A binder for the Homeodomain-like domain-containing protein from Rhodobacterales faced a problem of mixed chemistry. The site was a largely helical surface on which aliphatic side chains lay among alanines, glycines and acidic residues. Burying hydrocarbon is generally favorable, whereas stripping water from a charge is costly unless the charge finds a partner.

Target sequence: MAFTYRETQIVKGMLDRGDKQHDIASYFGVNGGRVAEVSTGKCDYPNAQPFPEAKLPPPGSYVGAKTVFEIKEVLLEARELIEEAGNPEGDGAVAIDAIDTAIEKLD

Starting binder, 70 residues: NEIVKILKEVIKRLKIYLKKNERVLRKLERMAEKNGGSKELEKLIKQIRKFIKRLREVIRTLKKILKKIQ

In silico complex, binder last:
């Protein structure tokens, strides 16, 4: 789907800030070519004004919904493995606690 | 809290747990060599080897994801 007007303002602001195009694409869960189209003005709203920093998501790596799902699936698999094997010295319980904390924060 | 930080902690704890299981496996393997092995001991060794393999794969997958999102 094409970026909305507001999304275009966010993308342009993130580009102006110096964010890498693949990180922007990850934030929106889109192909990197979609971000490149905004950068070159080949988008639906080429005249959209970039948002200032205060209206932008924080800089850094972004995790899309597909990646969150994959992380949760792998974490649940790890949890099941440890439960089946038991916990010979308590390190399994510590690992399960870390897994449960991670799953909670991803929700 | 950042997802990167959370995944690093999970990977750290899984690695510690993996190392403990690898030590248990080596201990069981020495017992089998010393005593000629039993059907139960050989079955347990196979089970732990399979568990270690699966756990290594989980850790590898998490590291791959972490590398993608850093």
């Amino acid at each position: 789907m094409a970026f909305t007007y507001r999304e275009t303002q966010i993308v342009k602001g993130m580009l102006d800030r110096g964010d890498k195009q693949h990180d922007i694409a990850s934030y929106f869960g889109v192909n990197g070519g979609r971000v490149a189209e905004v950068s070159t003005g080949k988008c639906d709203y080429p005249n959209a004004q970039p948002f200032p920093e205060a209206k932008l998501p924080p800089p850094g790596s972004y995790v899309g919904a597909k990646t969150v799902f994959e992380i949760k699936e792998v974490l649940l698999e790890a949890r099941e493995l440890i439960e089946e094997a038991g916990n010979p010295e308590g390190d399994g319980a510590v690992a399960i606690d870390a897994i449960d904390t991670a799953i909670e924060k991803l929700d | 809290n950042e997802i990167v930080k959370i995944l690093k902690e999970v990977i750290k704890r899984l690695k510690i747990y993996l190392k403990k299981n690898e030590r248990v496996l080596r201990k069981l393997e020495r017992m089998a060599e010393k005593n000629g092995g039993s059907k139960e001991l050989e079955k347990l060794i196979k089970q732990i080897r399979k568990f270690i393999k699966r756990l290594r794969e989980v850790i590898r997958t998490l590291k791959k994801i972490l590398k993608k999102i850093q």

All structures here were computed, and every verdict on binding came from a predicted interface, not a measurement.

The binder presented two helices. On the first, I3, I6, L7 and V10 met a target surface including V63, I71, L75, I99, A102 and L106, while Y17 lay against target I82, D91 and G92. The second helix covered target residues from V63 to A85. A script chose the edits, all in the binder, and applied each set to the best design so far.

## Design 1: positions 13, 17 and 54

With R13N, Y17A and R54E, the design scored far below the start and could not be placed reliably on the target. Binder R13 had lain across target V94, A95 and A98, and R54 against target L81. Shortening both while removing the Y17 ring probably sacrificed packing, although the three effects could not be separated.

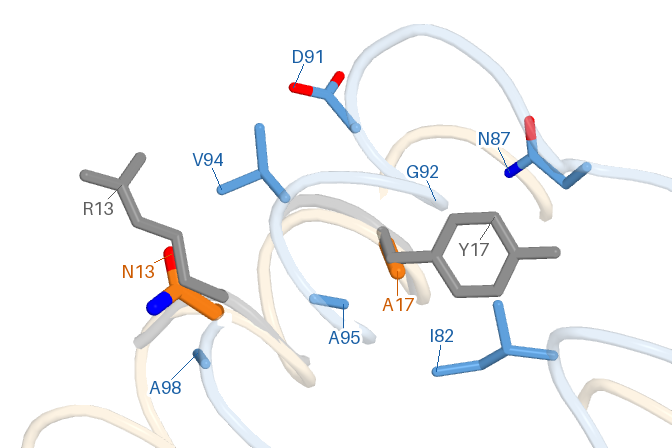
Y17A and R13N near target I82, D91, G92 and A95, with old side chains in gray, new ones in orange and target residues in blue. Each close-up shows one of several predicted models, with close polar atoms joined by dashes; the description keeps to bonds found in a majority of the models.

## Design 2: positions 9 and 14

E9D and L14K were predicted to be strongly deleterious, leaving the binding mode uncertain. Binder E9 had only grazed target A98, and L14 had similarly light contact with target A78, I82, A95 and I99. Those neighbors were all nonpolar, so a lysine among them may have been left with an unpaired charge.

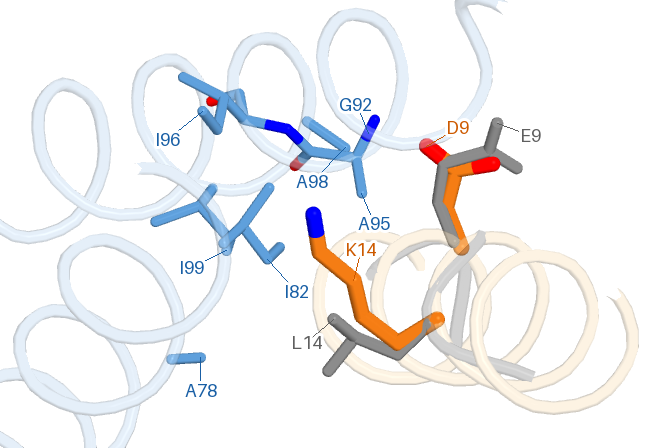
L14K and E9D, superimposed on the earlier pose, near target A78, I82, A98 and I99.

## Design 3: positions 14, 20 and 54

The combination of L14T, K20H and R54W came out far behind in the prediction, with no dependable complex. Histidine was unlikely to preserve the salt bridges from binder K20 to target E89 and D91. Threonine in nonpolar surroundings, or a bulky indole beside target L81, could also have contributed.

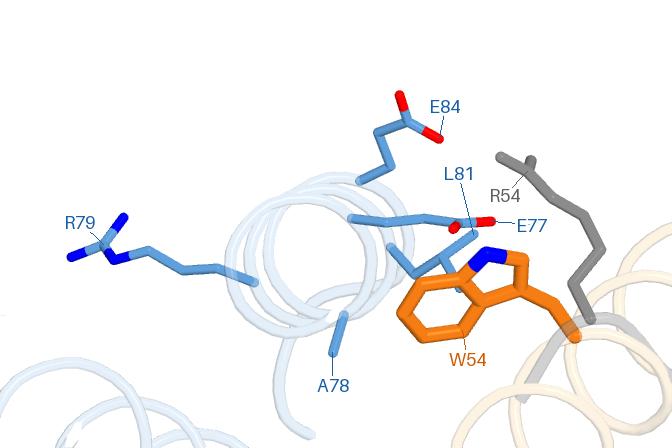
R54W, superimposed on the earlier pose, near target E77, L81 and E84.

## Design 4: positions 14 and 62

After L14Q and L62W, predicted affinity was much lower and the interface was unresolved. Binder L62 had rested on target V74 and L75, where tryptophan may have been too large. The glutamine amide at position 14 offered another explanation, since the nearby aliphatic side chains could not hydrogen-bond to it.

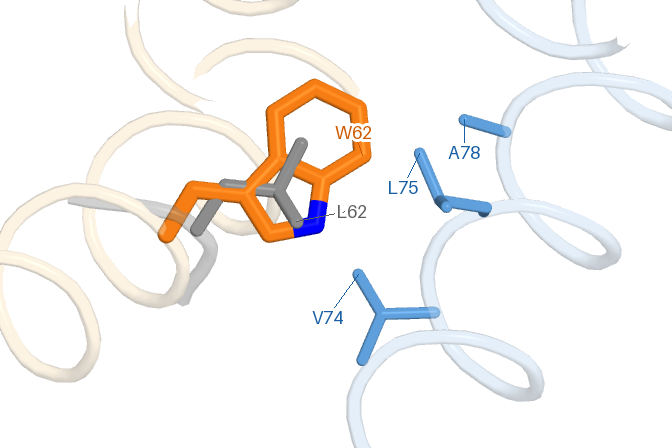
L62W beside target V74, L75 and A78.

## Design 5: positions 20 and 62

K20N with L62F was predicted to be neutral, and the start remained the best design so far. Binder N20 traded the lysine's salt bridges for a hydrogen bond to target D91, while F62 still covered target V74 and L75. Binder I65 and K68 also picked up contacts with target E70. Either the original salt bridges were worth little or the other changes offset their loss.

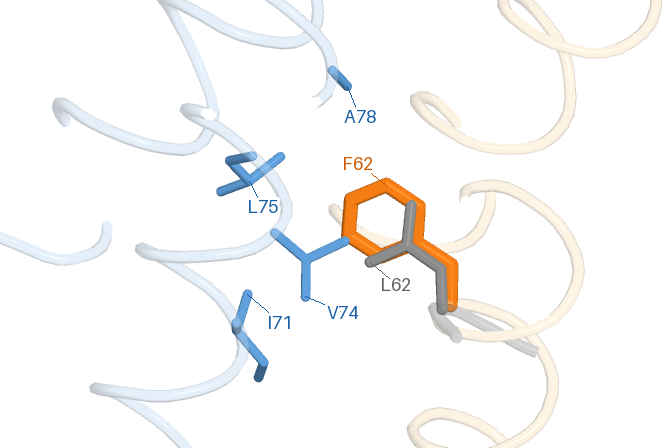
L62F among target I71, V74, L75 and A78.

## Design 6: positions 13 and 58

R13M and V58W were expected to hurt, and the model gave no trustworthy placement. Binder V58 had sat against target E77 and A78, where an indole might have forced the helices apart. The loss of arginine along target V94, A95 and A98 could also have mattered.

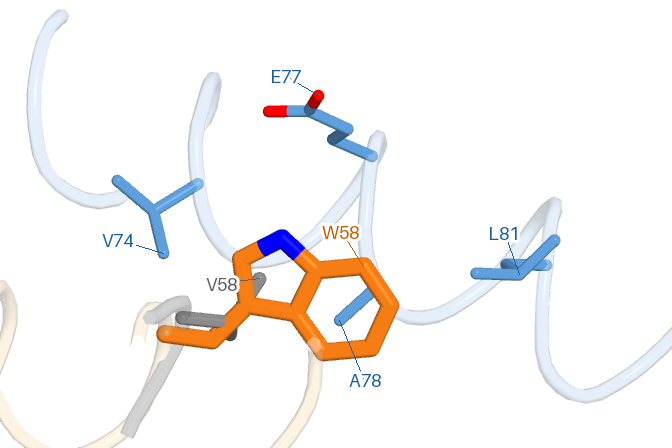
V58W beside target V74, E77, A78 and L81.

## Design 7: positions 7, 14 and 20

The design carrying L7I, L14K and K20Y scored far below the start, without a settled binding mode. The edits altered the branching of a side chain touching target I71 and removed the charge paired with target E89 and D91. L14K, shared with design 2, was a plausible cause, though again it was not tested alone.

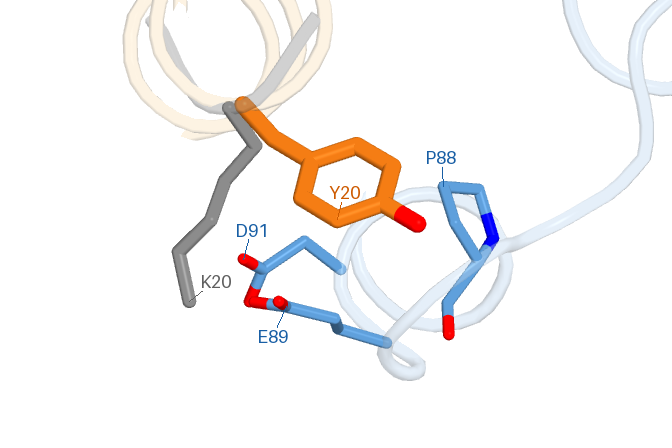
K20Y, superimposed on the earlier pose, near target P88, E89 and D91.

## Design 8: positions 54, 62 and 69

R54L, L62V and I69F together lowered predicted affinity sharply, and no reliable contacts could be assigned. Valine may have fallen short of target V74 and L75, or phenylalanine may have crowded target V63. The contact with target L81 was edited too, so the cause remained open.

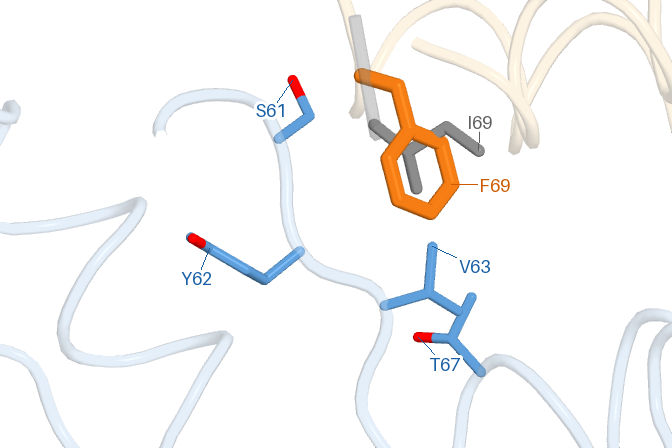
I69F, superimposed on the earlier pose, near target S61, Y62, V63 and T67.

## Design 9: positions 20 and 58

K20Q and V58I were predicted to be beneficial, and both were carried forward. Binder I58 kept the valine's contacts with target E77 and A78 and also reached L81, suggesting that one extra carbon filled available space. Binder Q20 still touched target D91, and the pair came out ahead despite giving up the lysine's salt bridges.

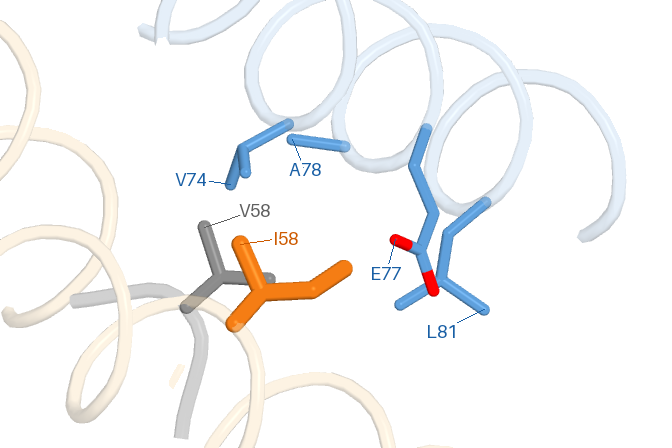
V58I beside target V74, E77, A78 and L81.

## Design 10: positions 27, 55 and 68

Adding K27R, L55F and K68R gave a design that scored above design 9 and became the best design so far. Binder L55 had touched target L81, whereas F55 reached A78 and I82. Binder R27 formed a new salt bridge with target E89, and R68 preserved one with target E70.

Elsewhere, binder I6, V10 and L14 gained contacts with target L106, A102 and I99, respectively, while binder R13 lost some packing and E2 lost a salt bridge to target K105. Better nonpolar fit may have explained the gain, but no single edit could be credited.

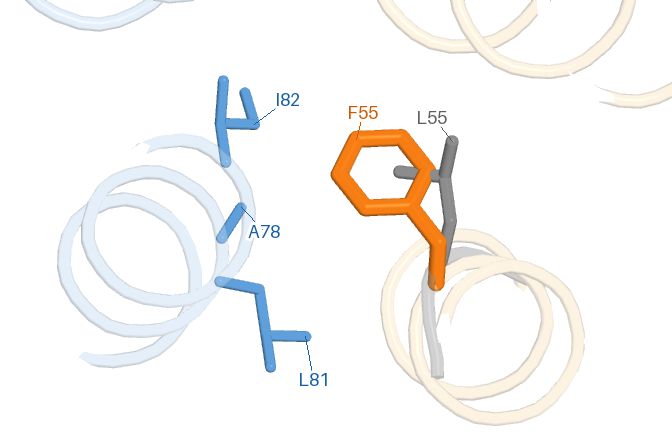
L55F near target A78, L81 and I82, with the old binder superimposed on the new pose.

## Design 11: positions 14 and 54

L14R with R54F fell far behind design 10 in the prediction, and the binder's position became uncertain. Arginine probably suited target I99 poorly compared with the leucine it replaced. The ring at position 54 may also have disturbed packing against target L81.

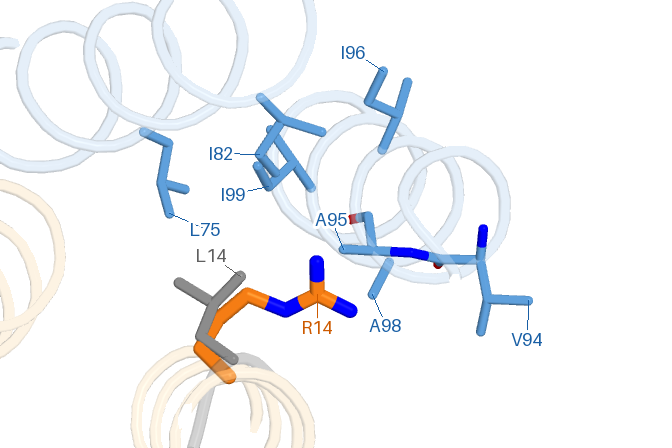
L14R, superimposed on the earlier pose, near target L75, I82, A95 and I99.

## Design 12: positions 17 and 68

Y17M and R68I were expected to hurt greatly, and yielded no credible complex. Binder Y17 had spread over target I82, D91, G92 and A95, a surface that a flexible methionine might cover less well than a flat ring. Isoleucine, meanwhile, could not replace the salt bridge to target E70.

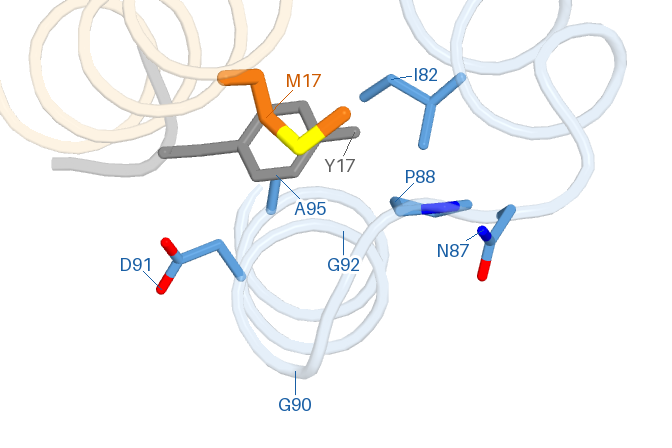
Y17M beside target I82, N87, D91, G92 and A95.

## Design 13: positions 6 and 68

With I6V and R68E, predicted affinity was lower than for design 10. Binder V6 retained target A102 and K105 but no longer reached L106. Binder E68 lost contact with target E70, as expected of like charges. Both losses, along with rearranged packing on the first helix, could have contributed.

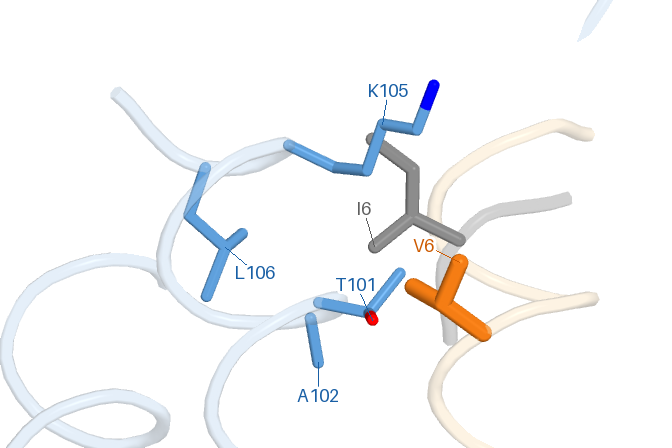
I6V beside target T101, A102, K105 and L106.

## Design 14: positions 10 and 14

V10F and L14M were predicted to be strongly deleterious. Binder F10 kept target L75, I99 and A102 and added A98, while position 14 shifted from target I99 to A95. Binder N1 lost its hydrogen bond to the backbone of target S61. These contacts hardly explained so large a drop, though crowding by the ring was possible.

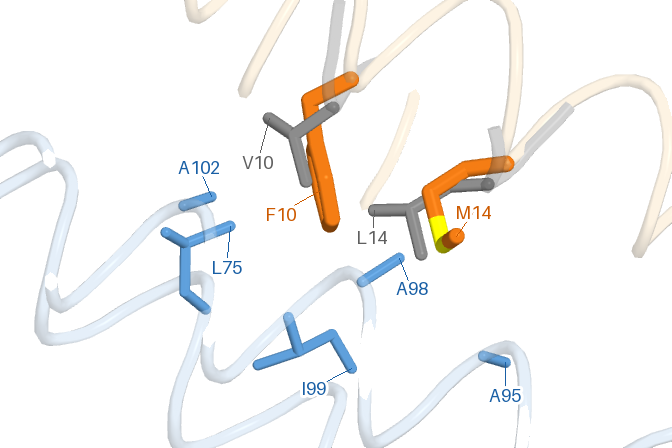
V10F and L14M among target L75, A95, A98, I99 and A102.

## Design 15: positions 24 and 61

V24M and T61K came out ahead of design 10 in the prediction, and both were retained. Binder K61 preserved contact with target V74 and added a salt bridge to E77, plausibly using its methylenes for the first and its charged tip for the second. Binder Y17 gained a hydrogen bond to the backbone of target N87. The improvement came even though binder positions 24 and 27 both let go of target E89, and F55 of target A78.

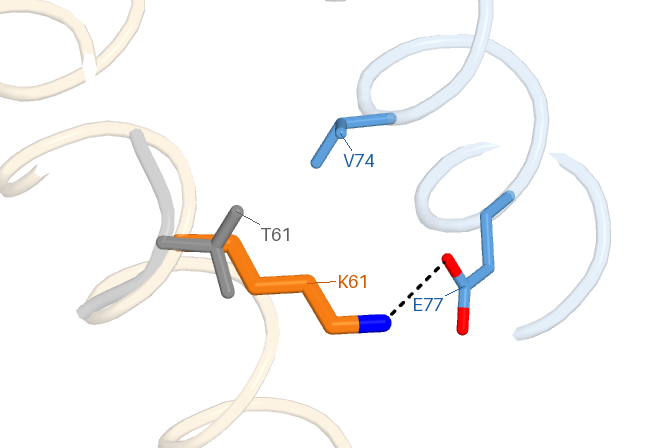
T61K beside target V74 and E77.

## Design 16: positions 21, 34 and 63

N21S, K34R and K63E scored about level with design 15 and were not kept. None of these positions touched the target consistently, before or after. The hydrogen bond from binder Y17 moved from the backbone of target N87 to that of G86, apparently with little consequence.

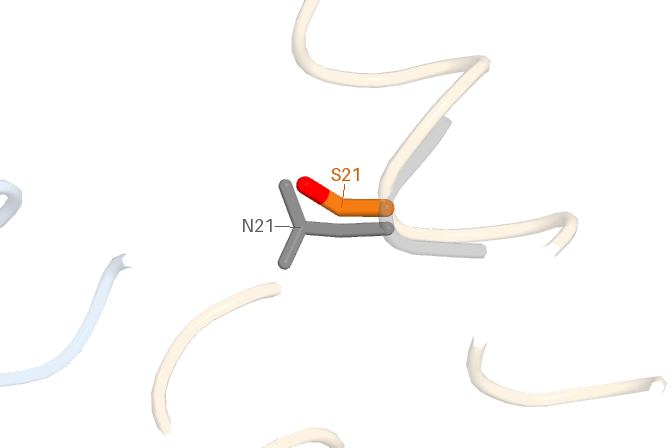
N21S, with no target residue near enough to be drawn.

## Design 17: positions 10 and 50

V10T and K50E left predicted affinity essentially unchanged, so design 15 stayed in place. Binder T10 kept target A102 but lost L75, A98 and I99, and position 50 remained off the interface. Threonine's similarity in shape to valine, or a new salt bridge from binder R54 to target E84, may have limited the cost.

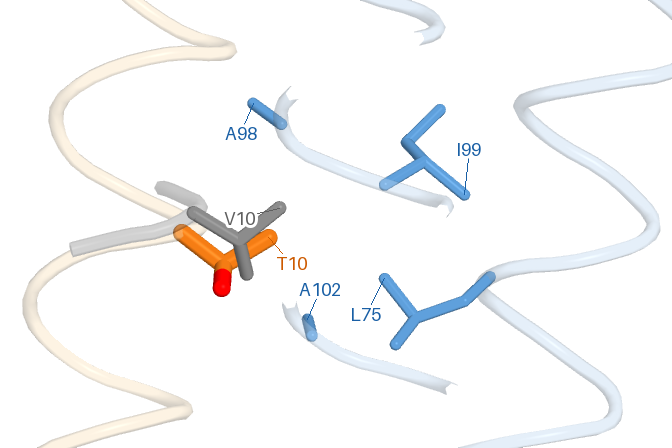
V10T among target L75, A98, I99 and A102.

## Design 18: positions 3 and 14

I3M with L14I scored below the best design so far. Binder M3 held target L106 but lost V63, and I14 only brushed target A78, A95 and I99. Binder I6 and V10 also lost contacts while E2 and R13 gained some, suggesting that even conservative exchanges could reseat the first helix.

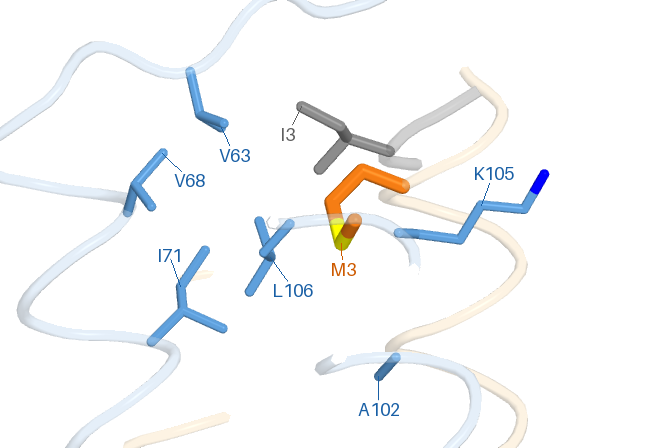
I3M near target V63, I71, K105 and L106.

## The resulting interface

Design 15 was the best overall, with predicted affinity far higher than the start and a confidently modelled interface. It carried K20Q, V24M, K27R, L55F, V58I, T61K and K68R.

Final sequence: NEIVKILKEVIKRLKIYLKQNERMLRRLERMAEKNGGSKELEKLIKQIRKFIKRFREIIRKLKKILKRIQ

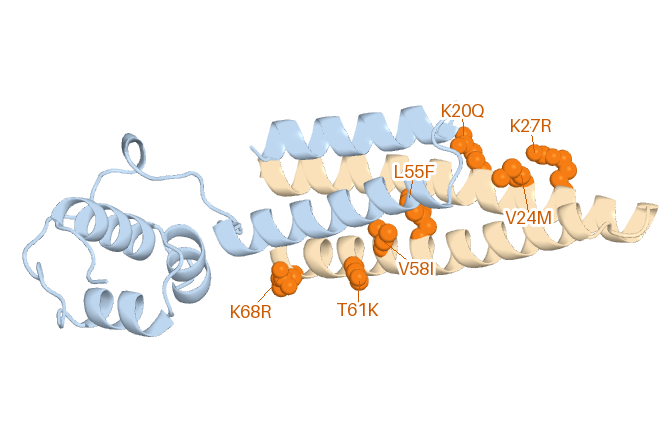
The whole final complex, with the target in pale blue, the binder in pale orange and side chains that differ from the start as orange spheres.

The predictions favored a closely fitted nonpolar face. On the binder's first helix, this meant aliphatic residues at 3, 6 and 7, a compact side chain at 10, leucine at 14, and tyrosine at 17 over target I82 and G92. On the second, it meant phenylalanines at 51 and 55 near target L81 and I82, isoleucines at 58, 65 and 69, and leucine or possibly phenylalanine at 62. Long cationic side chains at 61 and 68 complemented target E77 and E70, whereas salt bridges to target E89 and D91 appeared dispensable.

Because edits always came in groups, the cautions were inferences. Every design that replaced binder L14, Y17 or R54 scored lower, as did those that replaced R13. The predictions also disfavored designs with phenylalanine at 10, tryptophan at 58 or 62, or no positive charge at 68. They favored modest additions of nonpolar bulk on the second helix, with positive charges facing the target's glutamates and kept away from its aliphatic core.